The target is a lipocalin-like domain-containing protein from Flavobacteriaceae, possibly a single domain of it. Its site combines aromatic residues, including W86, W91 and Y149, with charged ones such as D59, R84 and R118. The binder is a nanobody, numbered sequentially along its chain.

Target sequence: MKKLLYFTFIVLFALTSCNTNNKQNDTQTEPQQATKEYTLEGAWEIDSYINYRGNGIVDTIKSSNEIKQRKMFSKTKVMWSKLRTWDSLDWFGVGDYTFKDGILTEKLDYGSKPLNKRLKISNKWNFNIIISKDKFTQIEVDSLGNYIYAENYIRVD

Starting nanobody: QVQLVESGGGLVQAGGSLRLSCAVSGRTSILEFVGWFRQAPGKEREFVAGIDLSIDYTYVADSAKGRFTISRDNAKNSVYLQMDSLKPEDTALYYCAANRSALIGDDRNAKAYNYWGQGTQVTVSS

Computed backbone of the complex, before any changes:
């Protein structure tokens, strides 16, 4: 019963955005507010995976020799490759993305054989993004807005 | 909401076989992965076998390789663990578990799972 707390967190985040919007509308003399926009463009290495349950984080899994992931974004294209040593499958995907208002939308076109099977079911994903110059967190939410899963990335390029 | 109910446990002689069932009910369309875990007294809960529902891929932990098989029956919304060549070391409480995303981190980690059954006891006598 903590989905309202997640909604409260989201509302608090939105209120911060509203304050930022006022600065955008009222003055162009505030130096370089637009220069604080961070881009996903570049190459990123997974640092950790986070599993959520209702009230918060229940597990954090660090990258290791058993599980690694690289994710790369050009201006409009995304690709990623994941290593998981406990299955006999390759995992990689290629597609298009947009990043707007803190939302990453990916539409994957193709990838490894197991990914291609999954793409026949669904090929589009939306993620909430928290980003700085050298880090981003990719967050998956359910239909009610509750956090399910997140990936923490560190920039390598 | 999702509910998982295990059945098929019991007492069996070493070398014997059992088939565990996990009946899945509720909002089953949101599930992408089902795993079997076991917990012996005094030990951590450990992964036994799993099935990726979206691509029909299965894998089995090294301790059960060659002896256990996981399968599914979509018509009955059920996942099965066939356990052959049972050993006393297989004695444990067996759980099925499910999560909403098959690409999440490490599917062998019990903490990756959102939904759990209450377990079925398997006892293998020597």
């Amino acid at each position: 019963m903590k989905k309202l707390l997640y909604f409260t967190f989201i509302v608090l985040f939105a209120l911060t955005s509203c304050n930022t919007n006022n600065k955008q509308n009222d003055t162009q003399t505030e130096p370089q507010q637009a220069t604080k926009e961070y881009t996903l463009e570049g190459a990123w290495e997974i640092d950790s995976y986070i599993n959520y349950r209702g009230n918060g984080i229940v597990d954090t899994i660090k990258s290791s020799n058993e599980i690694k992931q690289r994710k790369m974004f050009s201006k409009t294209k995304v690709m990623w490759s994941k290593l998981r040593t406990w299955d006999s499958l390759d995992w990689f995907g290629v597609g298009d993305y947009t990043f707007k208002d803190g939302i990453l939308t990916e539409k994957l076109d193709y990838g490894s054989k197991p990914l291609n099977k999954r793409l026949k079911i669904s090929n589009k994903w939306n993620f909430n993004i928290i980003i700085s110059k050298d880090k981003f967190t990719q967050i998956e939410v359910d239909s009610l807005g509750n956090y399910i899963y997140a990936e923490n990335y560190i920039r390598v390029d | 909401q999702v509910q998982l109910v295990e059945s098929g446990g019991g007492l069996v002689q070493a070398g014997g076989s059992l088939r565990l069932s996990c009946a899945v009910s509720g909002r089953t369309s949101i599930l992408e992965f089902v795993g079997w875990f076991r917990q012996a007294p005094g030990k951590e809960r450990e992964f036994v076998a799993g099935i990726d529902l979206s691509i029909d891929y299965t894998y089995v932990a090294d301790s059960a390789k060659g002896r256990f098989t996981i399968s599914r029956d979509n018509a009955k919304n059920s996942v099965y663990l066939q356990m052959d060549s049972l050993k006393p070391e297989d004695t444990a409480l067996y759980y099925c578990a499910a999560n909403r995303s098959a690409l999440i981190g490490d599917d062998r980690n019990a903490k990756a799972y959102n939904y759990w059954g209450q377990g079925t006891q398997v006892t293998v006598s020597s």

All structures and binding outcomes here are computed from models rather than measured. Replacements are in the binder, and the residues they contact belong to the target. Each variant is compared with the parent sequence, the best design so far, initially the starting nanobody.

## Variant 1

Binder I55 in CDR2 lies against target W91, P114, K117 and R118. In CDR3, L103 touches K82 and W91, and I104 touches Y149. How is binding affected by I55->L/L103->Q/I104->E?

Prediction: Negatively. L55 loses W91 and R118, while E104 sits near target E140, where like charges may repel.

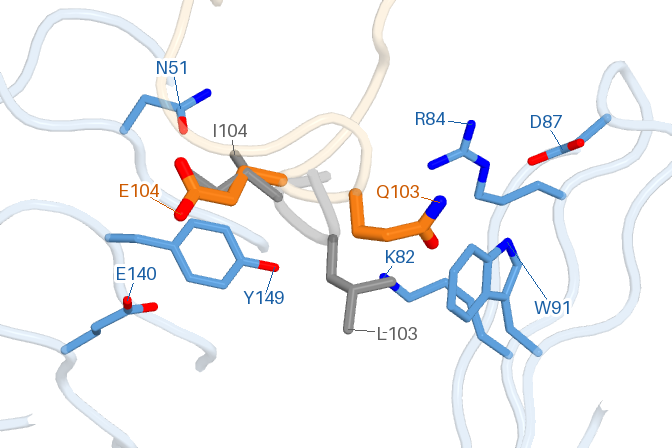
L103->Q/I104->E near target K82, W91, E140 and Y149, with old side chains gray, new ones orange and target residues blue. Here and below, any dashes link polar atoms that lie close in one sampled model; the discussion ignores those that don't recur across predictions.

## Variant 2

Binder I55 and L103 both touch target W91, while R108 in CDR3 meets E66 and W86. How would you characterise the impact of I55->Y/L103->W/R108->N on the bound state?

Prediction: It is greatly destabilised. No reliable pose emerges; the larger rings may crowd the site.

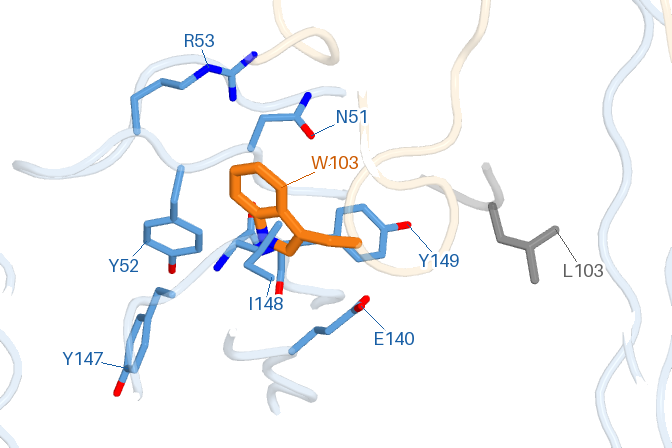
L103->W, overlaid on the parent's pose, with target Y52, E140 and Y149.

## Variant 3

Binder I55 touches target W91 and R118, S101 grazes E140, and D106 rests on W86. Statement: I55->V/S101->F/D106->G would impair recognition. True?

Prediction: True. F101 contacts E140 and Y149, but V55 loses W91 and R118, and G106 leaves W86. These losses may outweigh the gain.

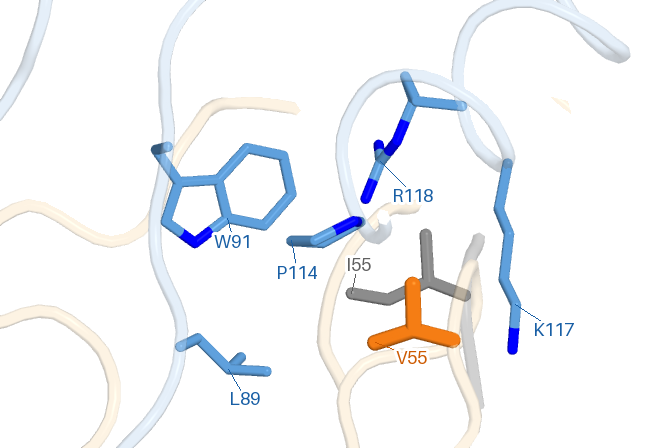
I55->V beside target L89, W91, P114 and K117.

## Variant 4

In binder CDR3, R100 forms a salt bridge with target D142, A102 brushes R118, and D107 pairs with R84. Rate R100->G/A102->L/D107->E as positive, negative or null for affinity.

Prediction: Null, most likely. G100 loses its contacts, perhaps offset by L102 meeting R118 and W125. E107 keeps the R84 salt bridge.

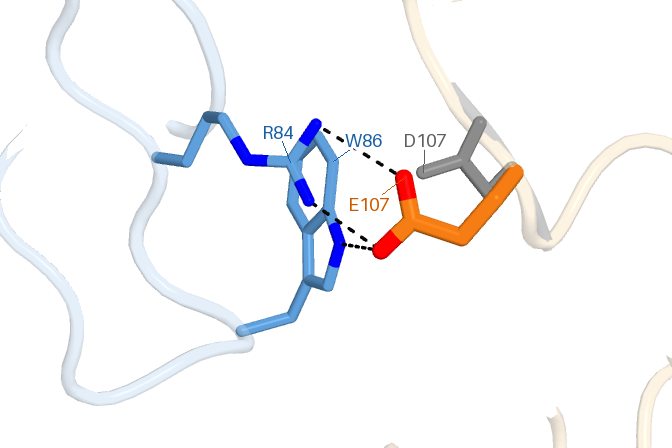
D107->E with target R84 and W86.

## Variant 5

Binder R100 contacts target D142 and I148, and Y113's backbone hydrogen-bonds to R53. Is R100->I/Y113->D an upgrade for binding?

Prediction: No, a large downgrade, without a dependable pose. Since the previous variant tolerates losing R100, its lost salt bridge is an unlikely sole cause.

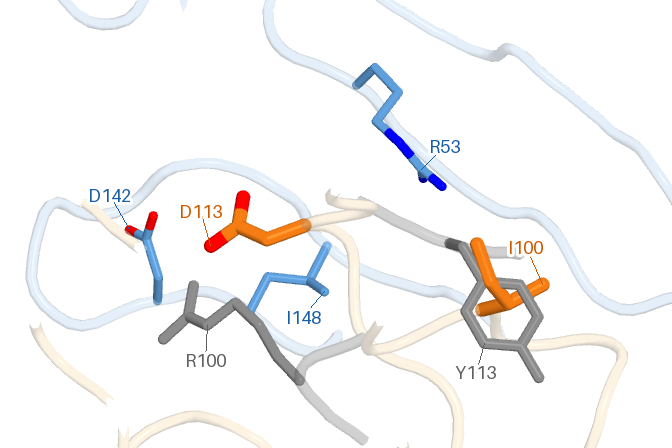
R100->I/Y113->D, overlaid on the parent's pose, near target R53, D142 and I148.

## Variant 6

Binder Y59 in CDR2 rests on target W86, and K111 in CDR3 on D59. How is binding affected by Y59->F/K111->E?

Prediction: Negatively. Both contacts persist, but E111 brings a negative charge beside target D59, a plausible penalty.

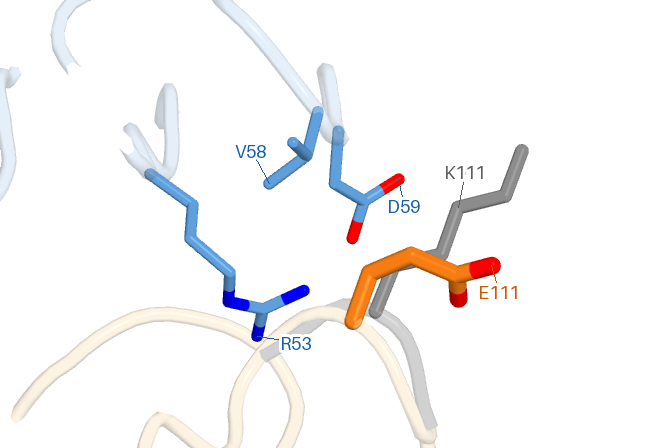
K111->E beside target V58 and D59.

## Variant 7

Binder S54 hydrogen-bonds to target R118, I55 lies against W91, and I104 touches Y149. What does S54->F/I55->W/I104->S do to the bound state?

Prediction: It is strongly destabilised. The pose is uncertain; adjacent large rings may overfill the space beside the target helix.

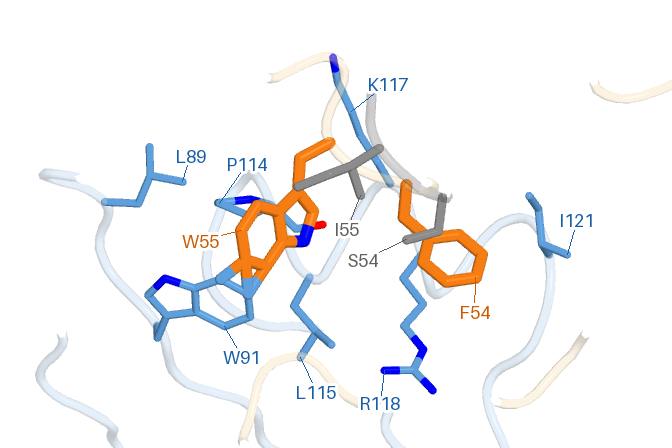
S54->F/I55->W near target W91, P114, K117 and R118.

## Variant 8

Binder Y57 contacts target D87, S88 and L89, G105's backbone bonds to Y149, and D106 touches W86. Statement: Y57->E/G105->R/D106->E would impair recognition. True?

Prediction: True. E57 pairs with K117, R105 bonds to R84, and E106 to W86. However, binder L103 loses its K82 bond and R108 its E66 bridge, possibly cancelling those gains and more.

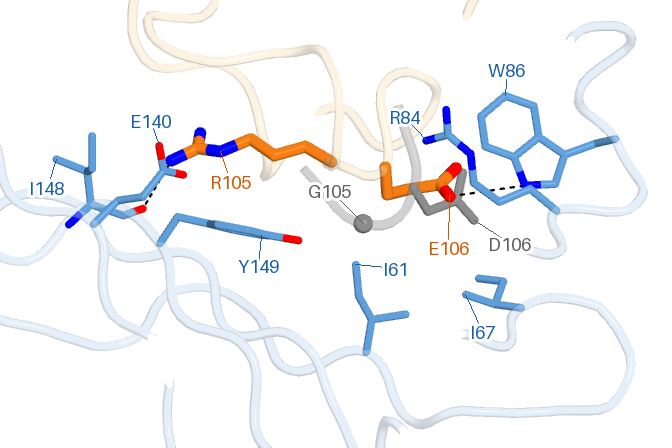
G105->R/D106->E among target R84, W86, I148 and Y149.

## Variant 9

Binder S101 skims target E140, I104 touches Y149, and Y113's backbone bonds to R53. Rate S101->N/I104->R/Y113->I as positive, negative or null for affinity.

Prediction: Probably null. R104 adds a salt bridge with E140, though binder G105 loses its Y149 bond. I113 keeps the R53 bond, which needs no particular side chain.

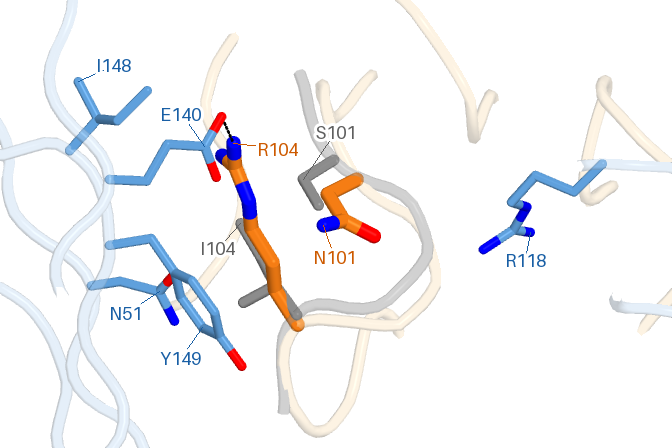
S101->N/I104->R near target R118, E140 and Y149.

## Variant 10

Binder R100 and R108 pair with target D142 and E66 respectively, while N114 grazes Y52 and R53. Is R100->K/R108->T/N114->E an upgrade for binding?

Prediction: No, a steep downgrade, with no trustworthy pose. As in variant 2, R108 is replaced, hinting that its long side chain matters.

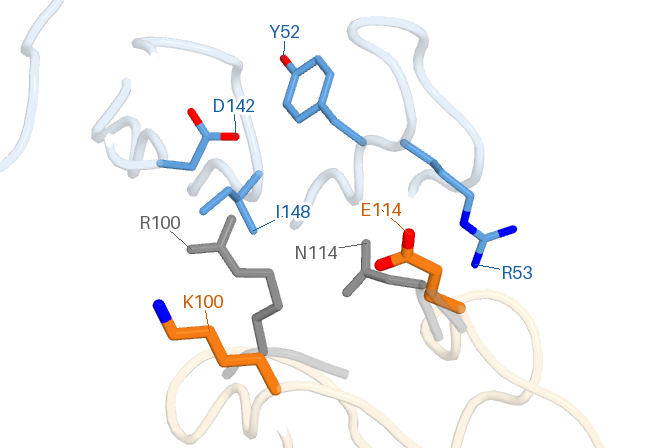
R100->K/N114->E near target Y52, R53 and D142.

## Variant 11

In binder CDR2, D52 forms a salt bridge and S54 a hydrogen bond with target R118. How is binding affected by D52->E/S54->W?

Prediction: Negatively. E52 switches to R84, and W54 lies against R118 and I121. That packing seems a poor exchange for two polar bonds.

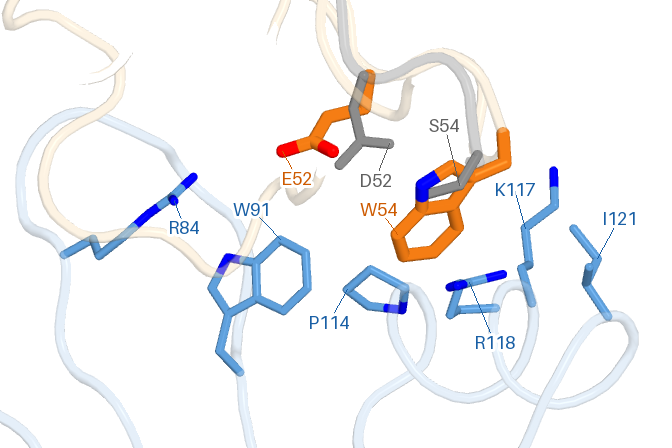
D52->E/S54->W with target R84, R118 and I121.

## Variant 12

Binder Y57 spans target D87 to L89, D106 touches W86, and K111 meets D59. How does Y57->N/D106->I/K111->F affect the bound state?

Prediction: It is destabilised. The pose shifts and F111 gains N51 and I61, but N57 keeps only L89 and I106 scarcely reaches W86, perhaps loosening the hold on that loop.

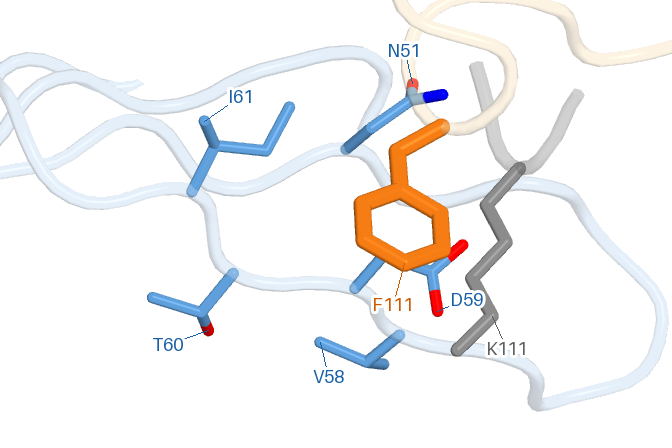
K111->F beside target N51, D59 and I61.

## Variant 13

Binder S29 in CDR1 has no lasting contact, while L103 touches target K82 and W91. Statement: S29->G/L103->F would impair recognition. True?

Prediction: Not true; recognition stays about steady. F103 trades its contacts for W125, F127 and Y149, apparently an even exchange.

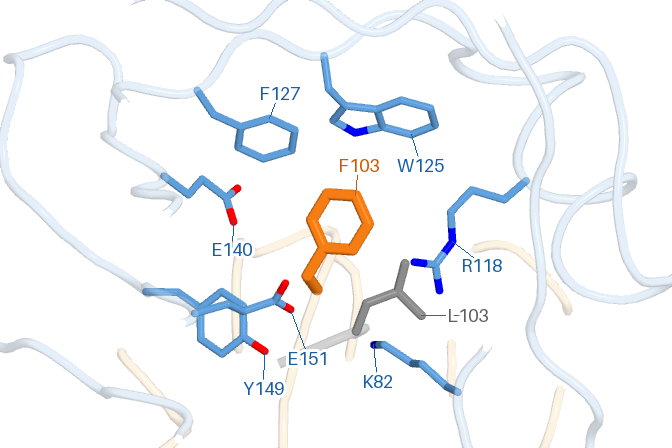
L103->F near target W125, F127 and Y149.

## Variant 14

Binder I55 lies against target W91 and the nearby helix, K111 touches D59, and A112 brushes N51. Rate I55->T/K111->V/A112->W as positive, negative or null for affinity.

Prediction: Positive, most likely, and this becomes the parent sequence. T55's backbone bonds to K117, and V111's to N51. W112 covers Y49, I50, N51 and I61, and this broader packing may help.

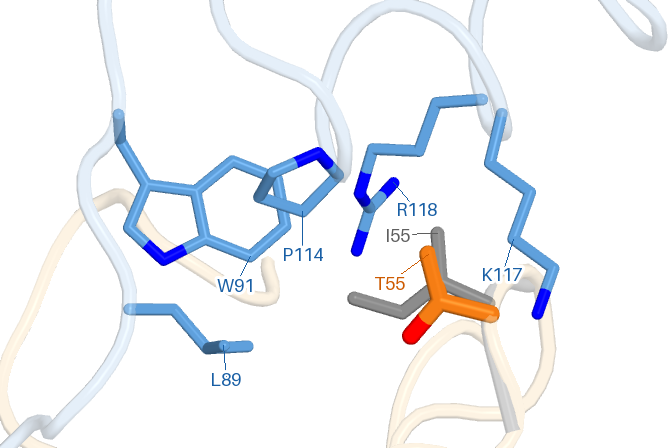
I55->T near target W91, K117 and R118.

## Variant 15

Binder S101 now touches target Y149, and D106 rests on W86. Is S101->T/D106->T an upgrade for binding?

Prediction: No, a large downgrade. T101 keeps Y149, but T106 hardly meets W86, and binder L103 loses K82 and W91. The branched side chains may disturb CDR3.

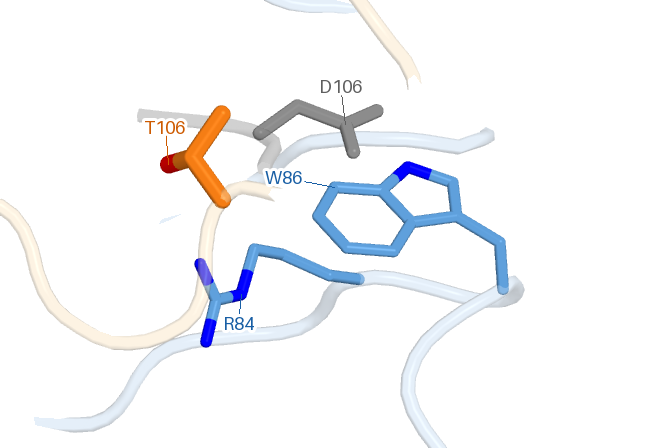
D106->T near target R84 and W86, with the old binder overlaid on the new pose.

## Variant 16

Binder T55 contacts target K117 and R118, G105's backbone bonds to R84, and V111 touches N51, D59 and I61. How is binding affected by T55->I/G105->F/V111->K?

Prediction: Negatively. I55 regains W91 and K111 loses I61. F105 meets Y49 but gives up the R84 bond, which glycine's flexibility may favor.

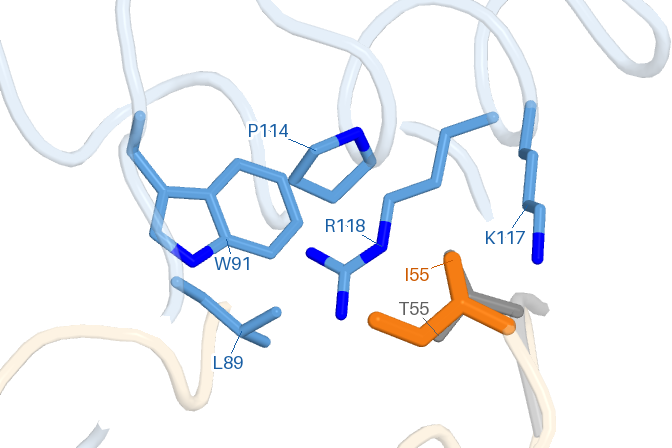
T55->I beside target W91, P114, K117 and R118.

## Variant 17

Binder T55 contacts target K117 and R118, D107 pairs with R84, and V111 touches N51, D59 and I61. What is the impact of T55->I/D107->I/V111->K on the bound state?

Prediction: It is stabilised, giving a new parent sequence that retains W112. The pose shifts, and I107 exchanges the salt bridge for nonpolar contact with W86. Variant 16 shares both reversions, so the difference points to gaining I107, keeping G105, or both.

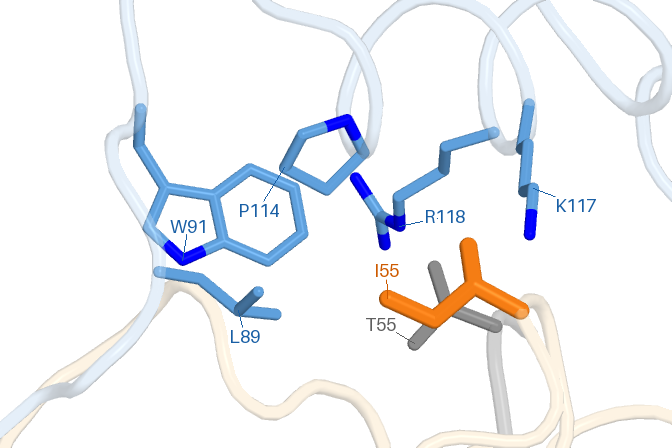
T55->I near target L89, W91, P114 and K117.

## Variant 18

Binder I104 touches target Y149, while K111 contacts N51 and D59. Statement: I104->F/K111->H would impair recognition. True?

Prediction: Not true; recognition improves, and both replacements are kept. In a shifted pose, H111 retains D59, and F104 nestles against W125, F127 and Y149. Aromatic packing plausibly helps, though neither replacement is tested alone.

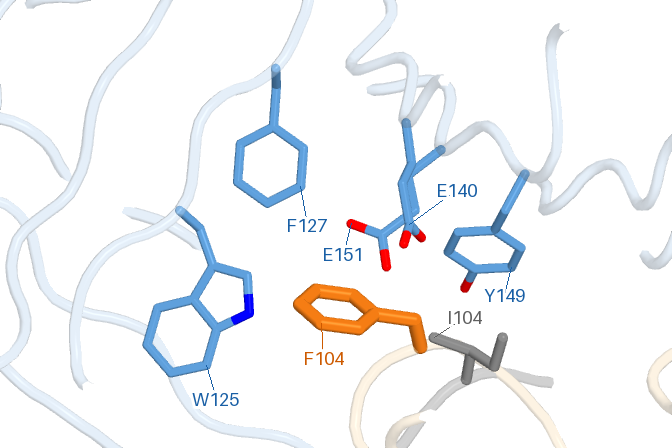
I104->F among target W125, F127 and Y149.

## What the target wants

Variant 18 is the best overall, predicted to bind far better than the start. It carries I104->F/D107->I/K111->H/A112->W.

Final nanobody: QVQLVESGGGLVQAGGSLRLSCAVSGRTSILEFVGWFRQAPGKEREFVAGIDLSIDYTYVADSAKGRFTISRDNAKNSVYLQMDSLKPEDTALYYCAANRSALFGDIRNAHWYNYWGQGTQVTVSS

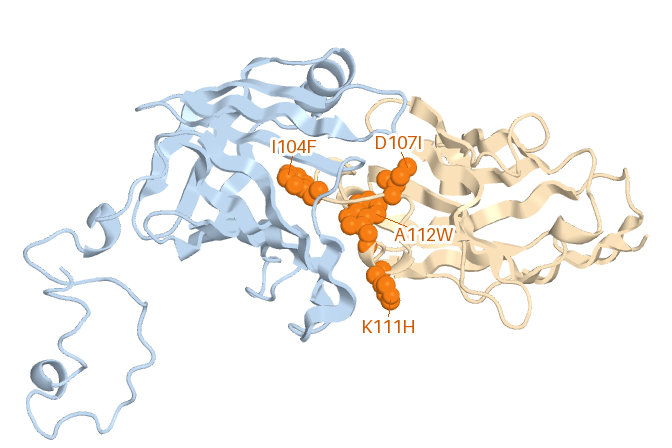
The final complex, with the target pale blue, the binder pale orange and side chains changed from the start as orange spheres.

The predictions favor hydrophobic CDR3 side chains on the target's aromatic surfaces: binder L103 on W91, F104 among W125, F127 and Y149, and I107 on W86. They also favor keeping binder W112, introduced beside target N51 and I61, and G105, whose backbone bonds to R84. Binder D106 and R108 both touch W86, and every variant replacing either fares worse.

In CDR2, the models favor a modest side chain at 55, with Y57 and Y59 holding the target's W86 to L89 loop. Binder E32 and R100 supply complementary charges for target R118 and E140.

The predictions discourage large rings at binder 54 and 55, and acidic residues at 104 and 111, beside target E140 and D59. Since replacements always come in groups, these individual preferences remain inferences.